User: How does this starting nanobody sit on its target, a TipAS antibiotic-recognition domain-containing protein from Actinomycetes?

Target: MDEVSLYLDLVERVLREDPQQREGQAHMNALQRQWPDLAKQIAGTDLDPFSLDHRLPVYLAWVERQLGSSGSPADR

Starting binder: QLQLVESGGGLVQAGGSMRLSCAASRNTRLFEMGWHRQAPGKQRELVAKIYLITPDYADSVKGRFTISRDNTKNTVYLQMNSLKVEDTAVYYCAALDKTTGEEYWGQGTQVTVSS

Co-folded model of the target and the binder:
């Protein structure tokens, strides 16, 4: 079980709880729930997609580096 | 980097149903997956797309078509019901990498709806 998969499962749960929220909002809400230190690190920076969905590509690449570096190749 | 292979197309009578499949060569959880179609003499148009659990549909197919994905098989499906002659087109699977913006396309599969 890898952390990127756990993160995406949590984003899906956040979207089910409030389907009307912005995509970037759901991603940041999920990050805040399980990895609050990472969320604090980027909140309000150019990586923060909360109100700006166009930041999602750079945000997702960053999240994958943070969470994927701890996983082994076999867990993906 | 990513290969997409469509299957399931063919000939069907109006009012019938058909299911298209798109098999991806690797995990697509960070991709927006979709189906586009192109009828002869027309521009290619979006039919349906899905990212994570959120689908989006062209108005012309809402209520008749359903997009879904099976992440364990790296496969996306398009269930087409209540088919009309106007649905006749080549259907293309597409993938948008949400981390890079790169787009990948399949070779297409023909759907022909006869009256």
């Amino acid at each position: 079980m890898d952390e990127v998969s756990l993160y995406l499962d949590l984003v899906e749960r956040v979207l089910r709880e409030d389907p009307q929220q912005r995509e970037g909002q759901a991603h940041m809400n999920a990050l805040q729930r399980q990895w609050p230190d990472l969320a604090k690190q980027i909140a309000g920076t150019d990586l923060d997609p909360f109100s700006l969905d166009h930041r999602l590509p750079v945000y997702l690449a960053w999240v994958e580096r943070q969470l994927g570096s701890s996983g082994s190749p076999a867990d993906r | 980097q990513l290969q997409l292979v469509e299957s399931g197309g063919g000939l069907v009578q109006a009012g019938g149903s058909m299911r298209l499949s798109c098999a991806a060569s690797r995990n697509t959880r960070l991709f927006e997956m979709g189906w586009h179609r192109q009828a002869p003499g027309k521009q290619r148009e979006l039919v349906a797309k899905i990212y994570l659990i959120t689908p989006d549909y062209a108005d012309s197919v809402k209520g008749r078509f359903t997009i879904s994905r099976d992440n364990t098989k790296n496969t996306v499906y398009l269930q087409m019901n209540s088919l009309k002659v106007e649905d006749t087109a080549v259907y293309y699977c597409a993938a948008l990498d949400k981390t890079t913006g790169e787009e990948y396309w399949g070779q297409g599969t023909q759907v022909t709806v006869s009256s």

Reply: Every structure and binding effect described here is computed, not measured. Numbering runs sequentially along each chain, without an antibody scheme.

All three binding loops take part. In CDR1, the binder's Arg29 and Leu30 rest on target Leu8, and Arg29 forms salt bridges with target Asp9 and Glu12. In CDR2, Tyr51 lies against target Glu23, Leu52 against target Val11, and Ile53 against target Glu12, Leu15 and Arg16. In CDR3, Lys98 pairs with target Glu23, while Thr99 touches target Leu60 and Ala61.

User: What happens to binding when the binder carries lysine 98 to tyrosine, replacing a salt-bridge partner of target Glu23?

Reply: Binding probably deteriorates, and the variant has no reliable predicted placement. Tyrosine is uncharged, so the lost attraction to Glu23 is a plausible cause. The starting design remains the running best, the base for the next step.

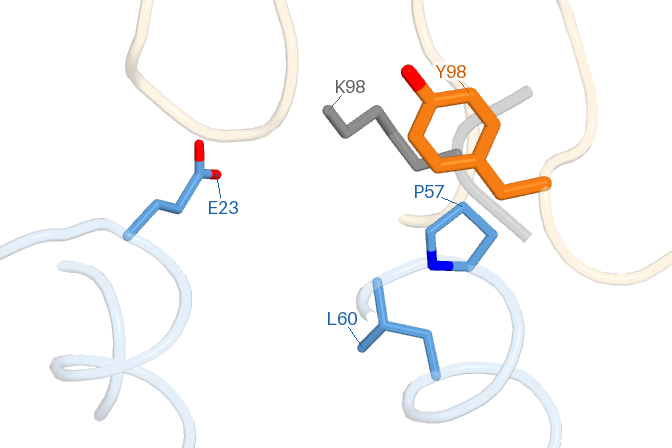
Lysine 98 to tyrosine, with the old side chain gray, the new one orange, and target Glu23, Pro57 and Leu60 blue. In every panel, a dashed line is a polar contact in that particular model; only those that persist from model to model count as bonds in the text.

User: Binder Ile53 lies against target Glu12, Leu15 and Arg16. Tell me whether isoleucine 53 to glutamate affects binding.

Reply: It seems to: predicted binding weakens greatly, and no dependable pose emerges. Glutamate probably spoils the nonpolar packing on Leu15 while bringing a like charge near Glu12. Ile53 stays.

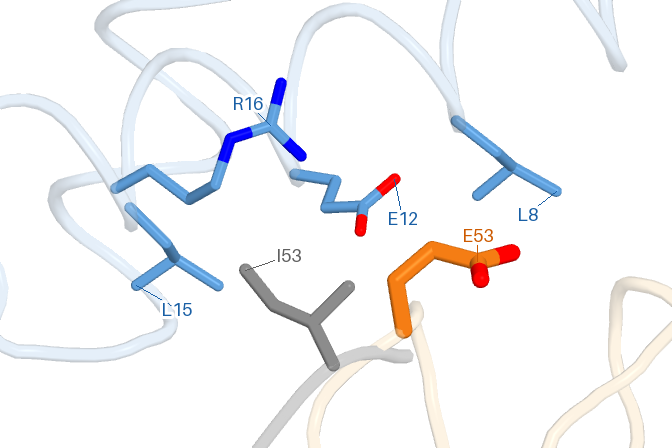
Isoleucine 53 to glutamate, beside target Leu8, Glu12, Leu15 and Arg16.

User: Consider threonine 99 to isoleucine, where the binder touches target Leu60 and Ala61. Does it raise, lower, or preserve binding?

Reply: It raises predicted binding substantially. Ile99 touches the same two residues, and binder Leu30 now reaches target Leu60 too. Isoleucine keeps threonine's branch near the backbone but replaces the hydroxyl with more hydrocarbon, which likely suits this nonpolar patch. This design becomes the running best.

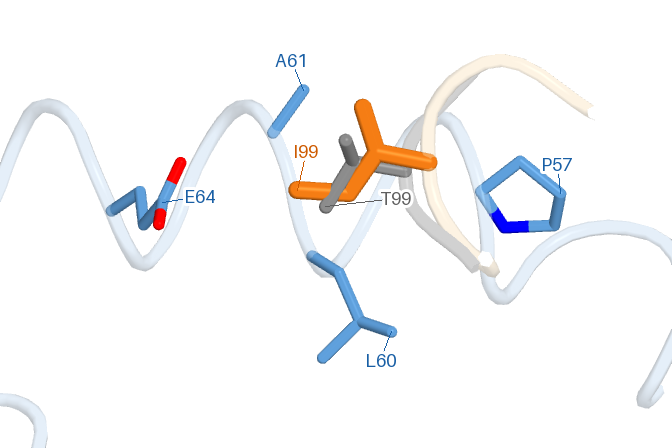
Threonine 99 to isoleucine, with target Pro57, Leu60, Ala61 and Glu64.

User: Is isoleucine 99 to leucine, at that same contact with target Leu60 and Ala61, likely to be harmful to binding?

Reply: Yes, it is predicted to be very harmful. Leucine still meets both residues, but binder Tyr51 loses a hydrogen bond that it makes to target His27 in the running best. Moving the side chain's branch outward may shift how the whole binder sits. Ile99 is kept.

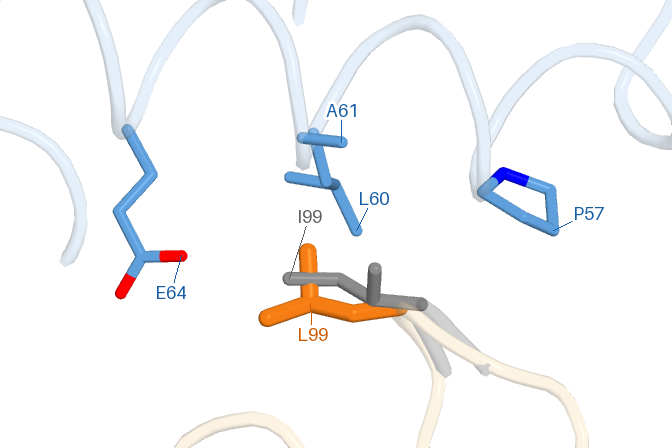
Isoleucine 99 to leucine, with target Pro57, Leu60, Ala61 and Glu64.

User: What happens when the binder carries isoleucine 53 to aspartate, where it meets target Glu12, Leu15 and Arg16?

Reply: Predicted binding deteriorates sharply, and the binder's placement becomes uncertain. Both acidic substitutions fare badly, suggesting that this spot favors a nonpolar side chain despite the nearby positive Arg16. The running best is unchanged.

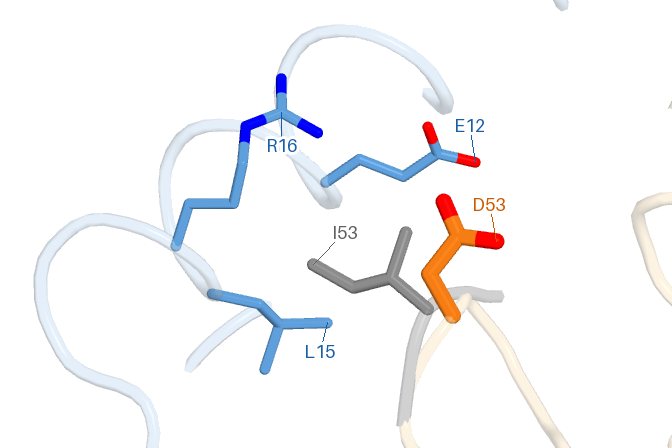
Isoleucine 53 to aspartate, overlaid on the earlier design's pose beside target Glu12, Leu15 and Arg16.

User: Binder Tyr51 leans on target Glu23 and hydrogen-bonds to target His27. Tell me whether tyrosine 51 to arginine affects binding.

Reply: It seems to: modelled binding weakens severely, with no trustworthy pose. Arginine could in principle pair with Glu23, but a flexible charged chain apparently cannot replace a rigid ring that holds a hydroxyl toward His27. Tyr51 stays.

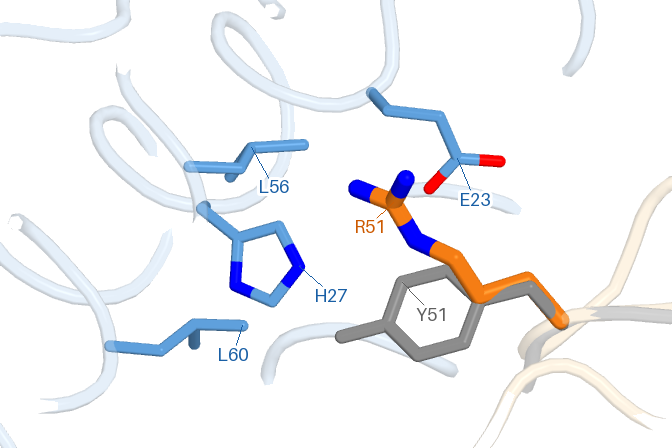
Tyrosine 51 to arginine, overlaid on the earlier design's pose near target Glu23, His27, Leu56 and Leu60.

User: Consider threonine 54 to histidine, where the binder only grazes target Leu15. Does it raise, lower, or preserve binding?

Reply: It lowers predicted binding considerably. His54 settles against Leu15, and binder Leu52 gains contact with target Glu12. These added contacts do not explain the loss, and the substitution is dropped.

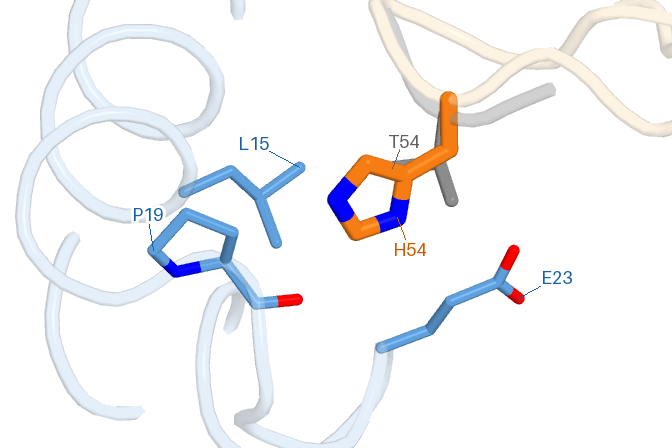
Threonine 54 to histidine, near target Leu15, Pro19 and Glu23.

User: Binder Arg29 rests on target Leu8 and pairs with target Asp9 and Glu12. Is arginine 29 to proline likely to be harmful?

Reply: Yes, the expected harm is large, and the binder cannot be placed with confidence. Proline cannot form either salt bridge, and its constrained backbone may also distort CDR1. Arg29 is retained.

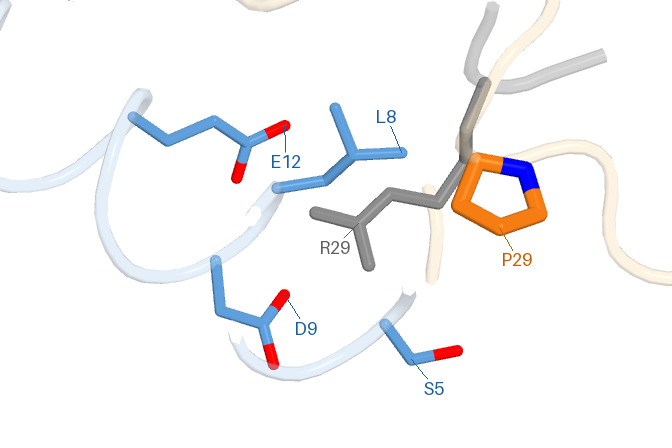
Arginine 29 to proline, with target Ser5, Leu8, Asp9 and Glu12.

User: What happens when the binder carries tyrosine 51 to glutamine, replacing the residue that meets target Glu23 and His27?

Reply: Binding is predicted to deteriorate a great deal. Gln51 still touches Glu23 but makes no hydrogen bond to His27. Glutamine can form such bonds, so the likely problem is its shorter reach and missing ring. The running best keeps tyrosine.

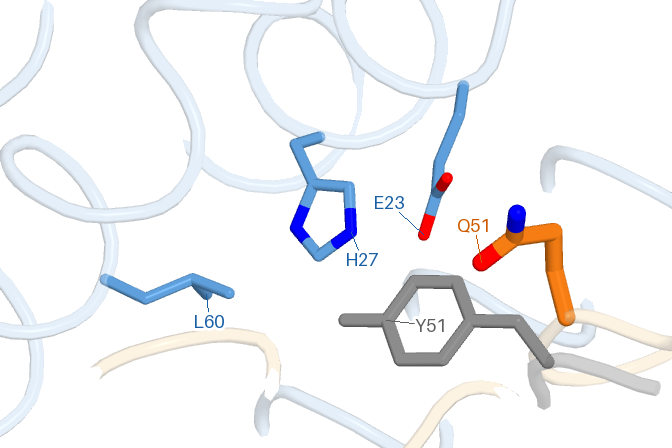
Tyrosine 51 to glutamine, near target Glu23, His27 and Leu60.

User: Tell me whether isoleucine 99 to methionine, over target Leu60 and Ala61, affects how the binder binds.

Reply: It seems to: computed binding weakens greatly. Met99 keeps both contacts and extends to target Glu64. Binder Leu52 picks up target Glu12, while binder Leu30 loses target Leu60. Taken with leucine and threonine, this suggests that the site prefers a side chain both nonpolar and branched near the backbone. Ile99 stays.

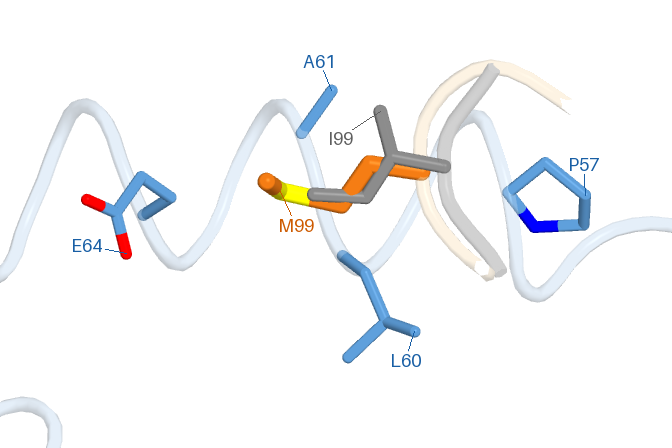
Isoleucine 99 to methionine, with target Pro57, Leu60, Ala61 and Glu64.

User: Consider threonine 54 to arginine, at the binder's glancing contact with target Leu15. Does it raise, lower, or preserve binding?

Reply: It raises predicted binding. Arg54 hydrogen-bonds to the backbone of target Pro19 and Gln21, and lies along target Glu23, forming a salt bridge with it. Its length probably carries the positive tip to partners that threonine cannot reach. The running best now has both Arg54 and Ile99.

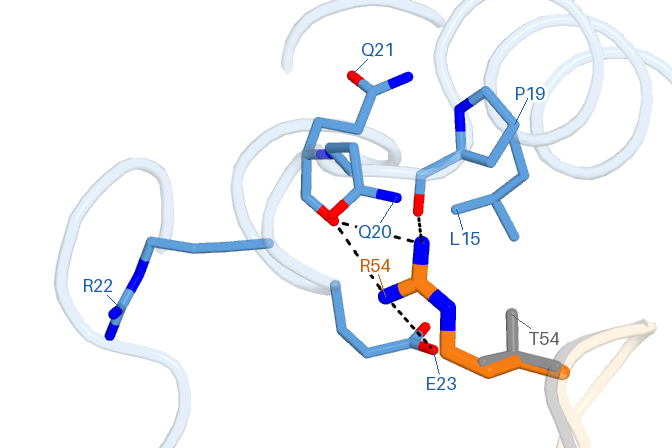
Threonine 54 to arginine, with target Leu15 and the stretch from Pro19 to Glu23.

User: Binder Phe31 has no consistent contact with the target. Is phenylalanine 31 to tyrosine likely to be harmful?

Reply: No, it is predicted to be about neutral. Tyr31 makes no lasting contact either, so its added hydroxyl presumably has little to act on. The running best keeps Phe31.

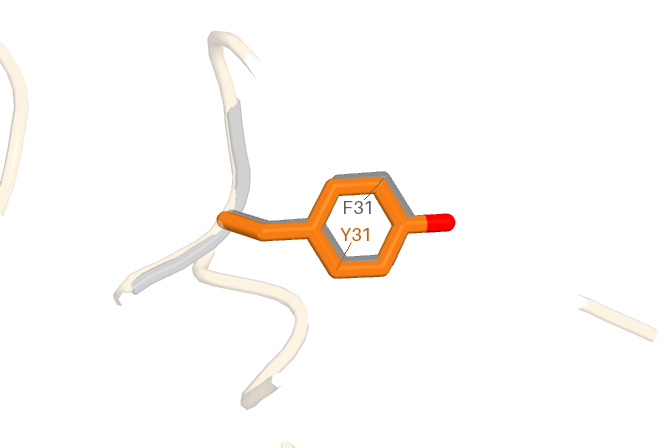
Phenylalanine 31 to tyrosine, with no target residue close enough to draw.

User: What happens when the binder carries leucine 52 to histidine? In the running best, Leu52 nestles against target Val11 and Leu15.

Reply: Predicted binding deteriorates steeply. His52 keeps those contacts and hydrogen-bonds to target His27, while binder Tyr51 loses its own bond to His27. Binder Arg54 gains contact with target Leu15 but loses its salt bridge to target Glu23. A polar ring here seems to unsettle its neighbors, so Leu52 stays.

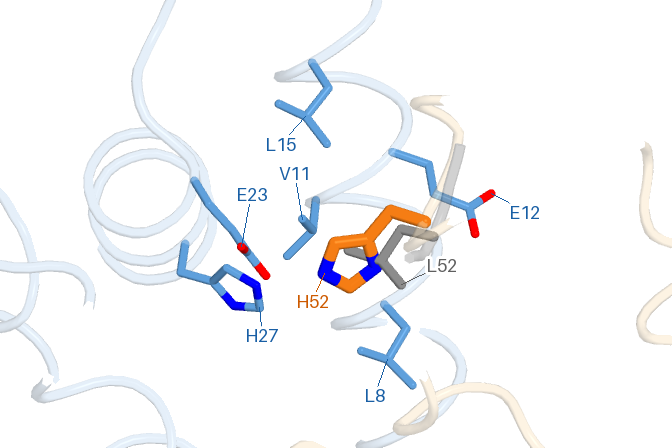
Leucine 52 to histidine, among target Val11, Leu15, Glu23 and His27.

User: Tell me whether arginine 29 to tyrosine affects binding, given that this binder arginine engages target Leu8, Asp9 and Glu12.

Reply: It seems to: expected binding weakens severely, and no convincing pose appears. Tyrosine lacks proline's backbone constraint yet also fares badly, which points to the lost positive charge as a shared cause. Arg29 remains.

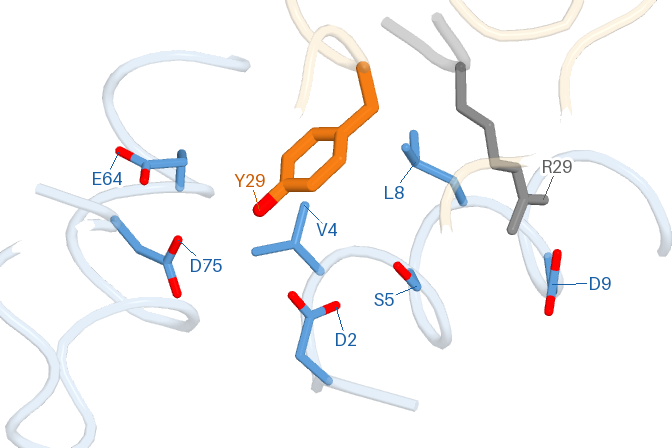
Arginine 29 to tyrosine, with target residues including Val4, Ser5, Leu8 and Asp9.

User: Consider leucine 52 to tryptophan, where the binder covers target Val11 and Leu15. Does it raise, lower, or preserve binding?

Reply: It lowers predicted binding greatly. Trp52 spreads over target Leu8, Val11, Glu12 and Leu15 and hydrogen-bonds to target Glu23. Binder Arg29 adds packing against target Asp9, and binder Tyr51 switches its hydrogen bond from target His27 to Glu23. Meanwhile, binder Arg54 loses its salt bridge and binder Ile99 leaves target Ala61. As with histidine, the ring probably makes its contacts at the expense of better ones. Leu52 is kept.

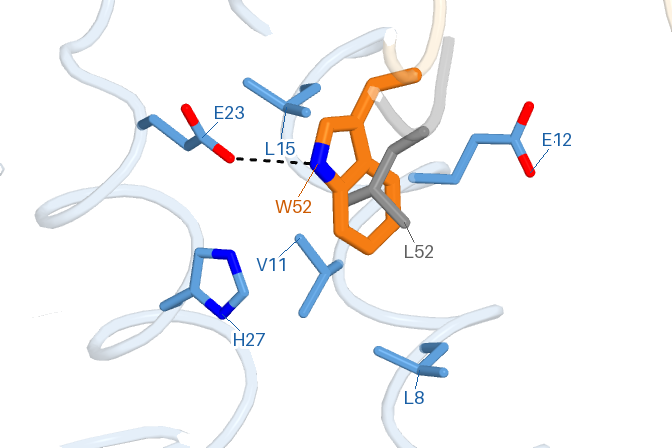
Leucine 52 to tryptophan, among target Leu8, Val11, Glu12, Leu15, Glu23 and His27.

User: Binder Leu30 touches target Leu8 and Leu60. Is leucine 30 to glutamine likely to be harmful?

Reply: Yes, it is predicted to be very harmful, leaving the pose uncertain. A polar amide between two leucines would probably give up water without finding a hydrogen-bond partner. Leu30 stays.

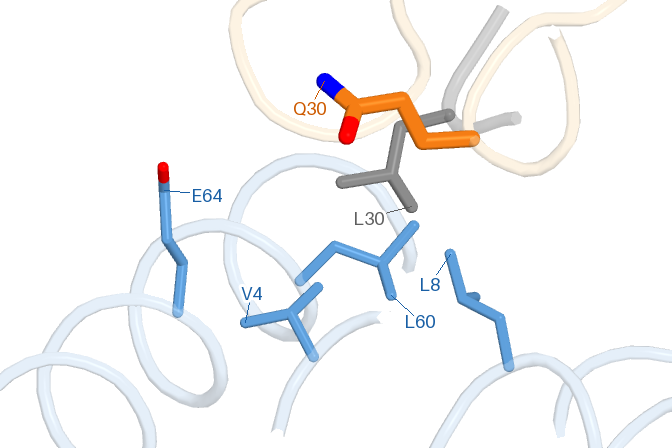
Leucine 30 to glutamine, near target Val4, Leu8, Leu60 and Glu64.

User: What happens when the binder carries arginine 54 to valine, replacing the residue that links to target Pro19, Gln21 and Glu23?

Reply: Predicted binding deteriorates. Val54 touches only target Leu15, and that nonpolar contact apparently does not make up for the backbone hydrogen bonds and salt bridge. Arg54 is retained.

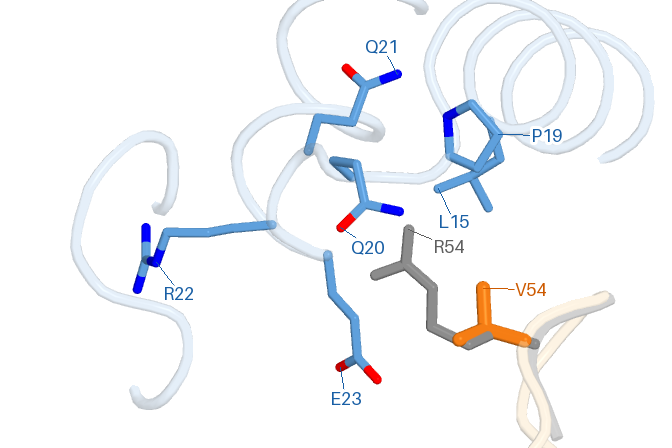
Arginine 54 to valine, with target Leu15 and the stretch from Pro19 to Glu23.

User: Binder Tyr51 hydrogen-bonds to target His27. Tell me whether tyrosine 51 to alanine affects binding.

Reply: It seems to: modelled binding weakens sharply. Ala51 only brushes target Glu23. Binder Lys98 gains a salt bridge to Glu23 as binder Arg54 loses its own, and binder Leu52 slips off target Leu15. Beyond bonding to His27, tyrosine may therefore help position the rest of CDR2. The running best is unchanged.

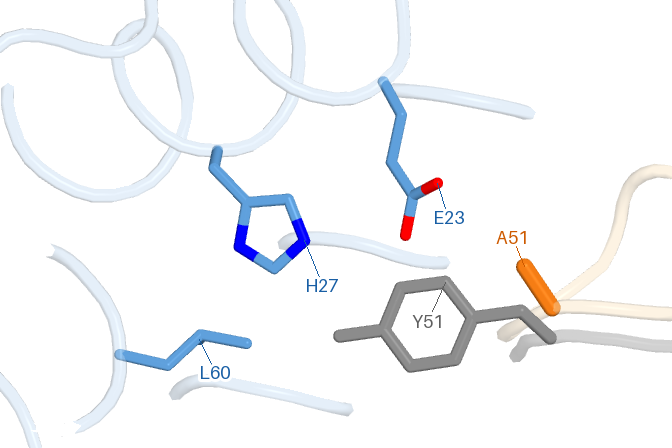
Tyrosine 51 to alanine, near target Glu23, His27 and Leu60.

User: Which design is best overall?

Reply: The one carrying threonine 99 to isoleucine and threonine 54 to arginine. It is predicted to bind far better than the start, and its interface is modelled with confidence.

Final binder: QLQLVESGGGLVQAGGSMRLSCAASRNTRLFEMGWHRQAPGKQRELVAKIYLIRPDYADSVKGRFTISRDNTKNTVYLQMNSLKVEDTAVYYCAALDKITGEEYWGQGTQVTVSS

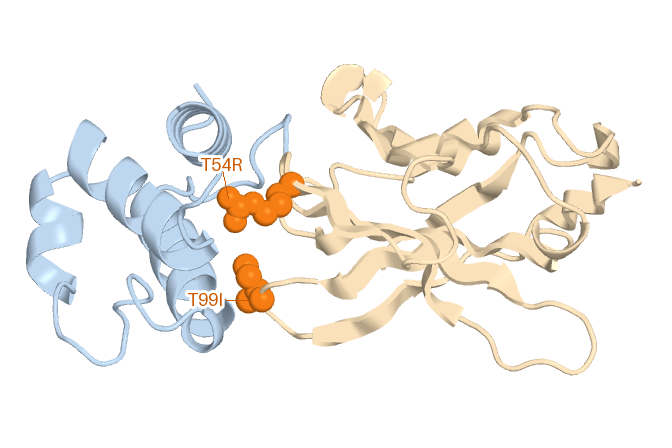
The final complex, with the target pale blue, the binder pale orange, and the binder's changed side chains, Arg54 and Ile99, as orange spheres.

User: What does this target want from a binder?

Reply: The predictions favor closely fitted aliphatic side chains on its helices. Binder Leu30 spans target Leu8 and Leu60, binder Leu52 covers target Val11 and Leu15, and binder Ile53 lies along target Glu12, Leu15 and Arg16. Over target Leu60 and Ala61, binder position 99 does best with isoleucine, whose shape seems to matter as well as its hydrophobicity.

Around that packing, they favor three polar anchors on the binder: Arg29 for target Asp9 and Glu12, Tyr51 for target His27, and Arg54 for target Glu23 and the backbone of the loop just before it. Binder position 98 favors lysine over tyrosine, although its salt bridge is absent from the final model, while position 31 accepts phenylalanine or tyrosine.

In the binder, the predictions argue against acids at 53, a polar amide at 30, rings at 52, histidine or valine at 54, leucine or methionine at 99, and giving up Arg29 or Tyr51. They also caution against chasing extra contacts, since a larger side chain can touch more of this target while displacing the interactions that appear to hold the binder in place.